# Binder mutations against a bacterial DUF5666 domain-containing protein

The target was a DUF5666 domain-containing protein from bacteria.

Target sequence: MNGSTPSLLAALTLAVGVSACTPTPPPAPPPGAQPAGEDAVKIQGQLTTEGVECQALRAEDGTLYTLLGDLAGLKAGERVIVEGTPVQISICQQGTTIQVQQITRRPPGD

Starting minibinder: GEEELERLIDQIVRFAVRIIRRRVKSRRQLRRAIRFFRRRVRRFVRRRPRFFRNLVRYLRSLSEEEREELLRNIARQFYYKFERAFRRFLRENQ

Predicted complex (target, then binder):
């Protein structure tokens, strides 16, 4: 009465080193969060009235941004160049929010 | 709840005081400026309760150092959002 079990090929399963536990992922950011730690960006576009909470900027590539900071008195309708950094978590809740470092008007016909 | 949003508002205002203090000339003006800023932050937060309740949950998941940095950043965002109205308020209430 032998427990002659079939030979186990279990040794091959020890190559499961690729199944090592991954580190616990970080918590998901809240809705409307922006990417963290990005360098300053430069965006050309037009200020628009699309913004609900913050001034909107429609970039030339069609991307919607929202702006926080000193806008130097520039308003919707103006063509501008904005330099600033993306905000990780934004109160604007719309588009990608940029903390403005510099904004200048770009006149037509440049 | 409402209490957790009020605590969040108080935290945001506390960090914003550091910015506001640099823009006022007296303690009386400081008190009025803080009251003005708090009123605007509260109105904004209460109109977006889902977003700010989510923010509270996210803040709880952070270390103390990370939480303070995020709150400081949020306070700065509110300061810039209301800066034009705040400057007008200071001119009219000197």

All structures and outcomes described here are computed predictions, and none has been tested by experiment.

## Around the target's Ile89 and Ile91

The first trial was I74Y, in helix 4 of the binder, where Ile74 packed against the target's loop residue Ile91. The mutation was predicted to compromise affinity severely relative to the starting design, which served as the baseline. The model could no longer place the binder with confidence, so there were no reliable new contacts to read. Two isoleucines make a compact nonpolar pairing, and a long aromatic side chain tipped with a hydroxyl probably did not fit the same space.

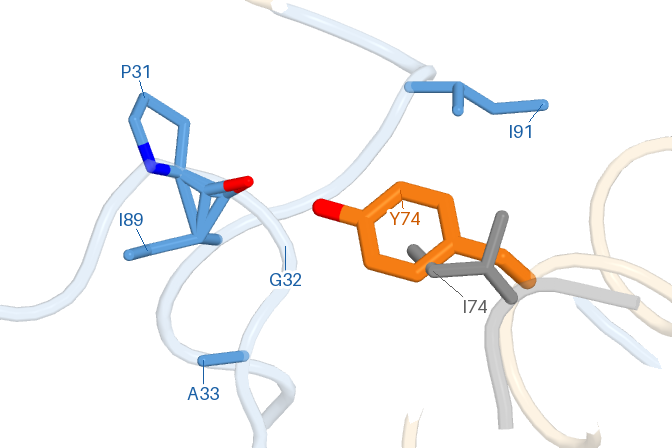
The I74Y site with the target's Ile89, Ile91 and Pro31 to Ala33, with the old side chain in gray, the new one in orange and target residues in blue. In every panel, a dashed line is a polar contact in that particular model; only those that persist from model to model count as bonds in the text.

N73L changed the neighboring residue in helix 4, an asparagine that only grazed the target's Val87 and Ile89. For predicted binding to the target, it was harmful. The binder shifted, and Leu73 made no lasting contact. A nonpolar side chain might seem a good match for valine and isoleucine, but this one gained no packing from them, and the contacts did not otherwise explain the loss.

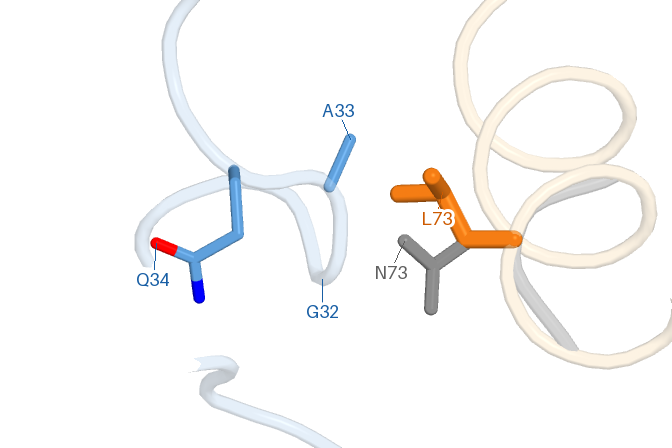
N73L near the target's Gly32, Ala33 and Gln34, with the old binder superposed on the new pose.

Q77R replaced a helix 4 glutamine that packed against the target's Leu68 and Ile91 and formed hydrogen bonds to the backbone of Ile89 and Ile91. In terms of predicted binding, it was a large step backward from the baseline, and no trustworthy pose emerged. A glutamine amide can both donate and accept hydrogen bonds, which suits an exposed stretch of loop backbone. Arginine's side chain only donates, reaches farther and brings a charge into nonpolar surroundings, so it probably could not reproduce that fit.

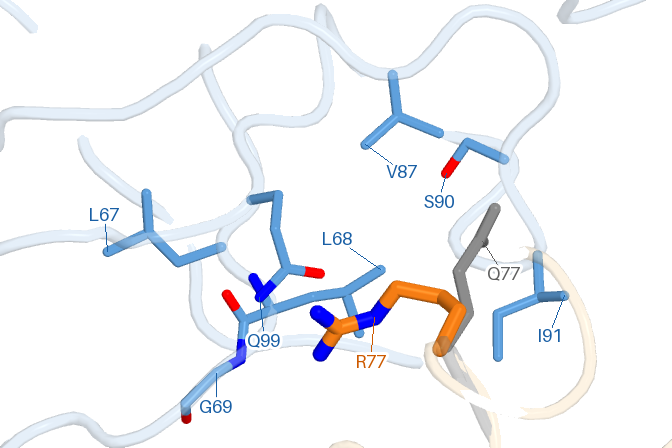
Q77R superposed on the earlier pose, among target residues including Leu68, Val87, Ser90, Ile91 and Gln99.

F78Y added a hydroxyl to the binder's Phe78, another helix 4 residue resting on the target's Ile91. The mutation sharply compromised computed affinity. Tyr78 still met Ile91, but the binder moved, losing the packing of Ile74 on Ile91 and the salt bridge from Lys81 to the target's Glu53. The binder's Arg47 now paired with Glu53 and its Gln77 reached the target's Val87, which did not make up the difference. The hydroxyl was probably hard to accommodate in this nonpolar cluster without displacing its neighbors.

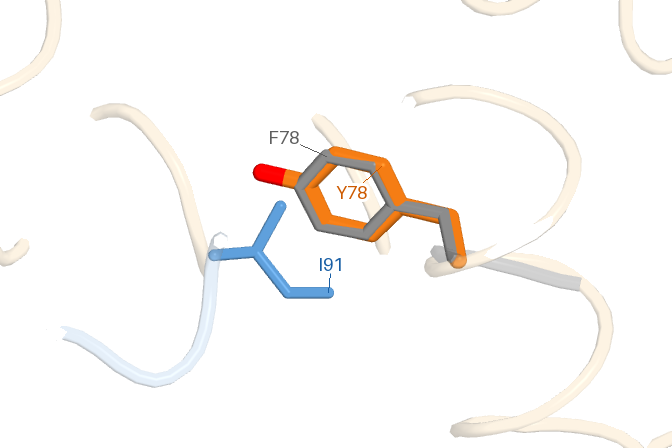
F78Y beside the target's Ile91, with the old binder superposed on the new pose.

F52R lay in helix 3, where the binder's Phe52 made only glancing contact with the target's Ile91. For binding, the model judged it harmful. Arg52 had no stable contact with the target, and the surrounding packing was rearranged: the binder's Phe51 moved from the target's Gln93 to Ile91, and its Ile74 moved from Ile91 to Ile89. Phe52 may therefore have mattered mainly by holding other binder side chains in position.

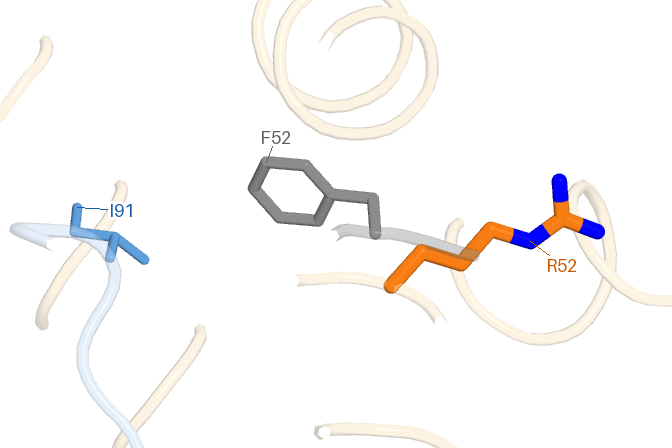
F52R and the target's Ile91.

F78N returned to the binder's Phe78 and its packing on the target's Ile91, this time with a small polar residue. In terms of predicted binding, it fell far behind the baseline, and the binder's placement became uncertain. Asparagine would remove most of the nonpolar surface offered to Ile91. Together with the tyrosine result, this suggested that the position needed a large side chain without a polar group.

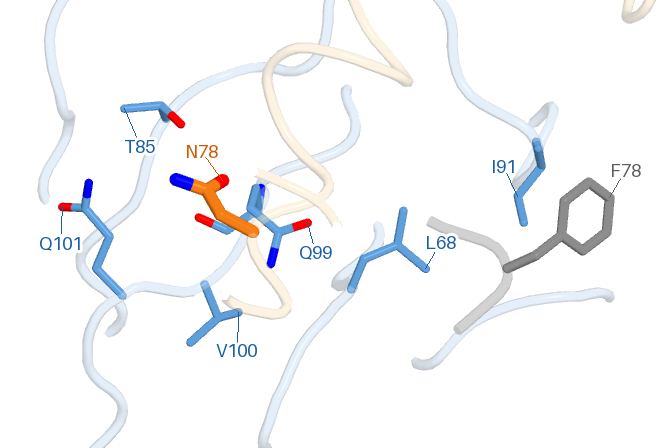
F78N superposed on the earlier pose, with target residues including Leu68, Ile91 and Gln99.

## The surface at the target's Leu68, Gly69 and Gln99

Y80L changed a residue farther along helix 4, where the binder's Tyr80 lay against the target's Gly69 and Gln99. The mutation was predicted to boost affinity, and the variant became the baseline. Leu80 kept those contacts and also packed on the target's strand residue Leu68. The pose adjusted, and the binder's Arg47 formed a salt bridge with the target's Glu53. A shorter, branched side chain probably settled against Leu68 in a way that the flat ring could not.

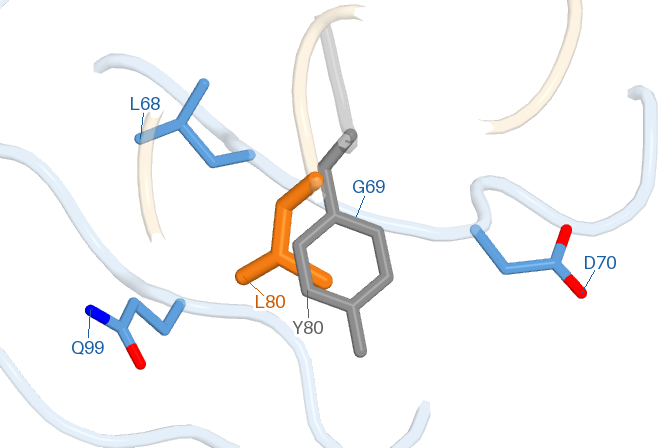
Y80L with the target's Leu68, Gly69, Asp70 and Gln99.

L80F put a ring back at this position, replacing the leucine that touched the target's Leu68, Gly69 and Gln99. For modelled binding, it was very harmful. Like tyrosine, Phe80 contacted Gly69 and Gln99 but did not pack on Leu68. Since both aromatic residues fared worse than leucine, the earlier gain probably came from leucine's shape rather than simply from removing a hydroxyl.

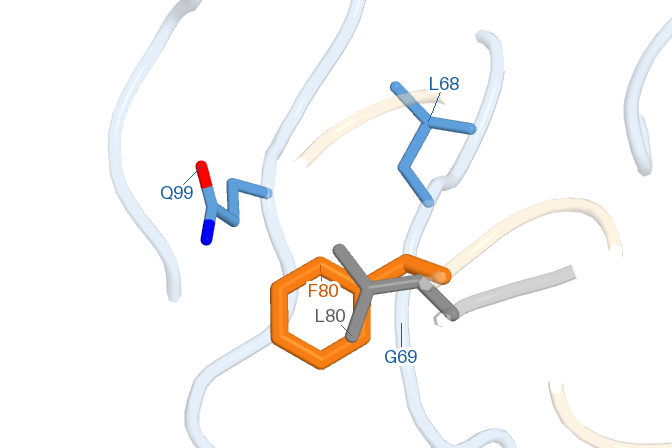
L80F with the target's Leu68, Gly69 and Gln99.

## The rim of the interface and the target's Glu53 and Gln93

L55P altered a helix 3 leucine that just brushed the target's Ile89. In terms of predicted binding, it was a major setback from the baseline. Pro55 kept the faint contact, but the binder shifted and lost both the Arg47 salt bridge to the target's Glu53 and the Ile74 packing on Ile91. Proline lacks the backbone amide hydrogen that a helix uses for its internal bonding, so a distortion of helix 3 could have spread to these other sites.

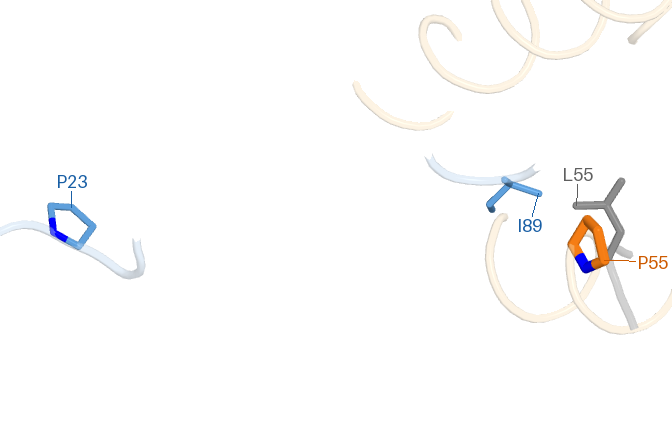
L55P with the target's Pro23 and Ile89.

N54S was also in helix 3. The binder's Asn54 had rested on the target's Pro31 in the starting design but had no persistent contact in the baseline. The mutation was predicted to spare affinity, and with no clear gain it was not kept. The pose moved, and Ser54 lightly touched the target's Pro30 and Pro31. Exchanging one small polar residue for another at the rim probably changed too little to matter.

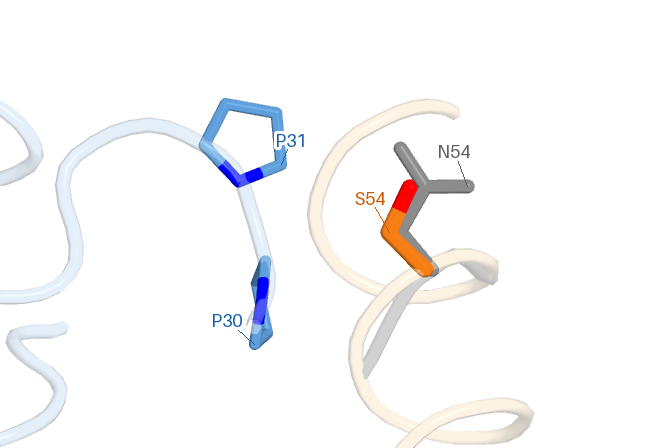
N54S near the target's Pro30 and Pro31, with the old binder superposed on the new pose.

R48I affected the loop between the binder's helices 2 and 3, where Arg48 packed against the target's Glu53 and Gln93 and formed a salt bridge with Glu53. For predicted binding, it was inconsequential, and the baseline stood. In a shifted pose, Ile48 retained only the packing on Gln93. Exposed salt bridges often contribute little because water competes for both partners, and the binder had other basic residues near Glu53, which may explain the tolerance.

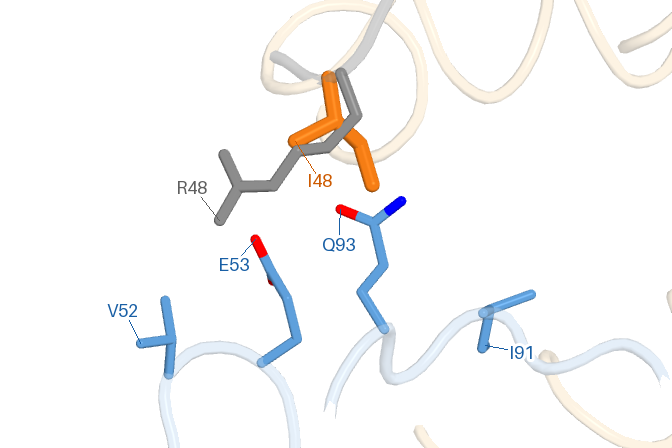
R48I with the target's Val52, Glu53, Ile91 and Gln93.

N73Y revisited the helix 4 asparagine, which in this baseline skimmed the target's Val87, Ile89 and Gln99. In terms of computed binding, it was a long step backward. Tyr73 packed on the target's Gly32 and Val87 and formed a hydrogen bond to the backbone of Gln88, while the binder as a whole moved. Added contacts thus did not mean a better design. Leucine and tyrosine had each shifted the pose and each fared worse, suggesting that bulkier, less polar residues here disturbed the seating of helix 4.

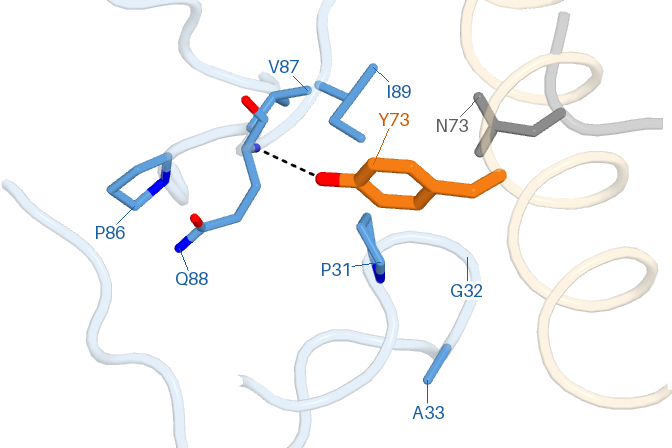
N73Y among target residues including Gly32, Val87, Gln88 and Ile89.

R47K exchanged one basic residue for another in helix 2, where the binder's Arg47 formed a salt bridge with the target's Glu53. The mutation left expected affinity about where it was and was not carried forward. Lys47 made no consistent contact with the target. The salt bridge therefore seemed dispensable, which also made it an unlikely main cause of the gain from Y80L.

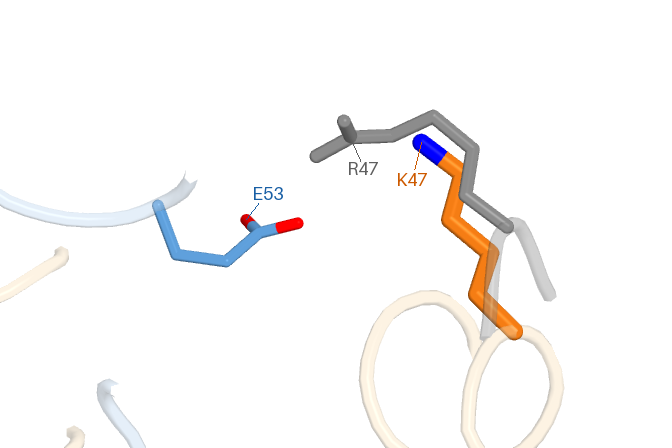
R47K and the target's Glu53.

N54E introduced a negative charge at the binder's Asn54, which had no regular partner on the target. For binding, it was predicted to make little difference, and the baseline was retained. The pose shifted, but Glu54 found no steady partner either. With serine and glutamate both tolerated, this position probably faced mostly solvent.

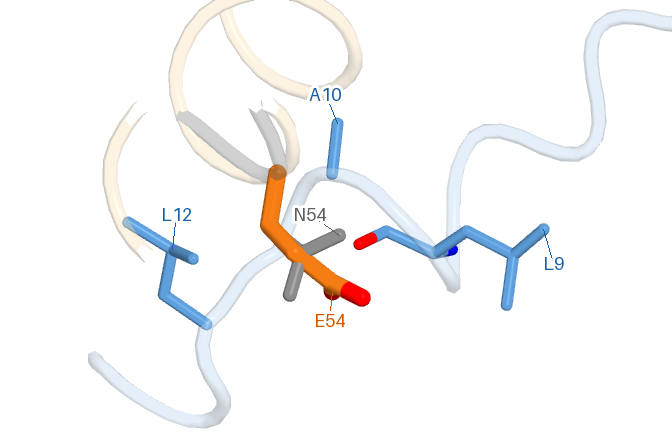
N54E with the target's Leu9, Ala10 and Leu12, with the old binder superposed on the new pose.

R76Q removed a positive charge from helix 4, where the binder's Arg76 made slight contact with the target's strand residue Gln99. In terms of predicted binding, it was neither a gain nor a loss, so arginine stayed. Gln76 touched Gln99 just as lightly. A long polar side chain apparently served here with or without a charge.

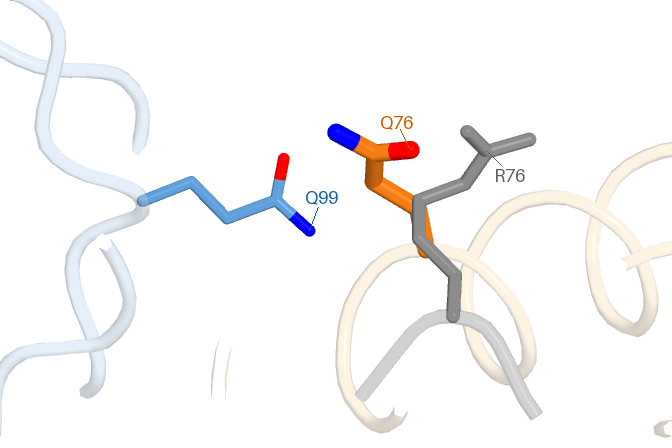
R76Q and the target's Gln99.

F44T shrank a helix 2 residue, the binder's Phe44, that packed against the target's Glu53 and Ile91. The mutation largely spared modelled affinity and was not adopted. Thr44 only grazed Glu53, the binder shifted, and its Arg48 stopped packing on Glu53. The contacts alone did not explain why so much could be given up. Phe44 may have been peripheral to the cluster around Ile91, with helix 4 supplying the packing that mattered most.

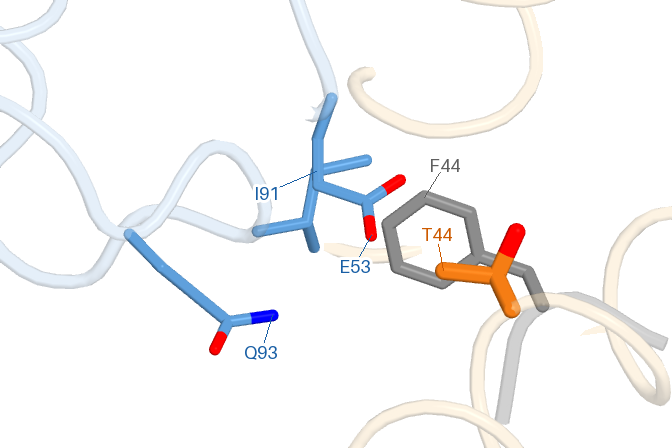
F44T with the target's Glu53, Ile91 and Gln93.

F51M replaced the helix 3 phenylalanine that lay against the target's Gln93. For binding to the target, it was predicted to be harmful. Met51 kept the Gln93 contact and added one with Ile91, so lost contacts could not account for the result. A rigid ring may have offered a better face to Gln93, or better support to the binder's own helices, than a flexible methionine did.

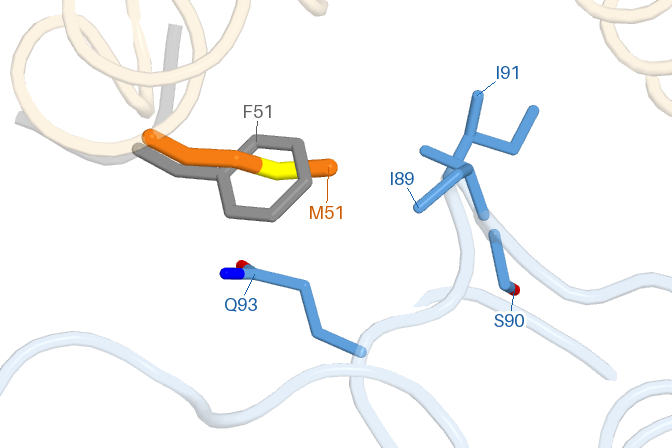
F51M with the target's Ile89, Ser90, Ile91 and Gln93.

## The binder's N-terminus and the far stretch of helix 4

G1S changed the binder's N-terminal glycine, which had no sustained contact with the target. In terms of predicted binding, it was level with the baseline and was not kept. Ser1 likewise stayed clear of the target, as would be expected of a small change at a free chain end.

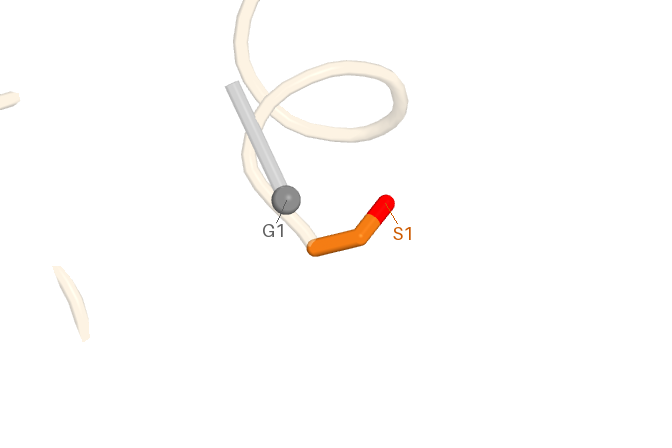
G1S, with no target residue close enough to be drawn.

E83I lay one helical turn beyond the binder's Leu80, at a glutamate that had no sustained contact with the target. The mutation was predicted to boost affinity, and the variant became the baseline. Ile83 packed against the target's Gly69 and Asp70, and the binder's Arg87 gained a salt bridge with Asp70. Isoleucine probably extended the nonpolar face begun by Leu80, while removing a negative charge near Asp70 may have eased repulsion and freed Arg87 to pair with it. This single mutation could not separate those effects.

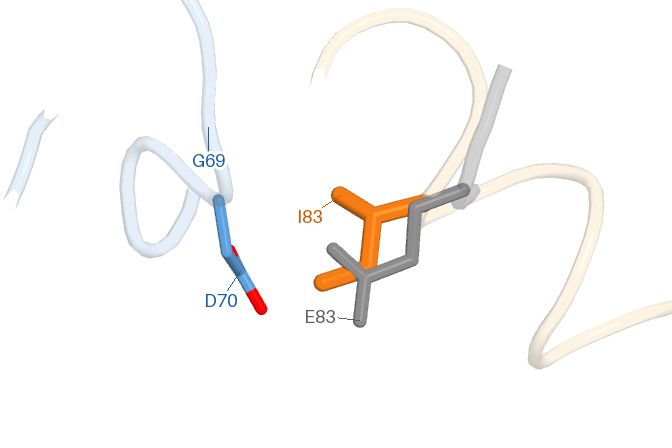
E83I with the target's Gly69 and Asp70.

## The resulting complex

The best design overall carried Y80L/E83I. It was predicted to bind far better than the starting design, and its interface was modelled with confidence.

Final minibinder: GEEELERLIDQIVRFAVRIIRRRVKSRRQLRRAIRFFRRRVRRFVRRRPRFFRNLVRYLRSLSEEEREELLRNIARQFYLKFIRAFRRFLRENQ

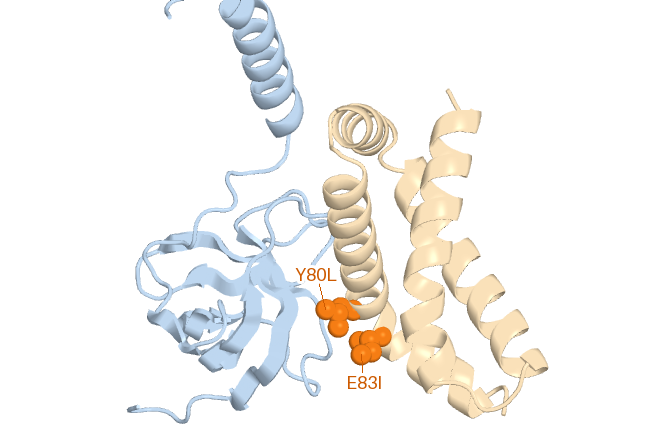
The whole final complex, with the target in pale blue, the binder in pale orange and the side chains that differ from the start as orange spheres.

## What the target favors

The predictions favored an interface carried by the binder's helix 4. Around the target's Ile91, they favored a compact aliphatic residue at binder position 74, a nonpolar ring at 78, and glutamine at 77 to hydrogen bond with the backbone of Ile89 and Ile91. Over the target's Leu68, Gly69 and Asp70, they favored branched aliphatic side chains, Leu80 and Ile83, with Arg87 nearby to pair with Asp70. In helix 3, phenylalanine was preferred to the alternatives tried at 51 and 52.

The changes to avoid were aromatic rings at binder positions 74 and 80, polar groups at 78, arginine at 52 or 77, bulkier and less polar residues at 73, and proline at 55. Positions 1, 44, 47, 48, 54 and 76 tolerated the substitutions tried, and the salt bridges from Arg47 and Arg48 to the target's Glu53 each appeared expendable on its own. The binder's Tyr58 and Leu70, packed on the target's Ile89, and its Lys81, bonded to the backbone of Glu53, were never varied. Neither was its Arg84, which ended up close to the like charge of the target's Lys75 and remains an open question.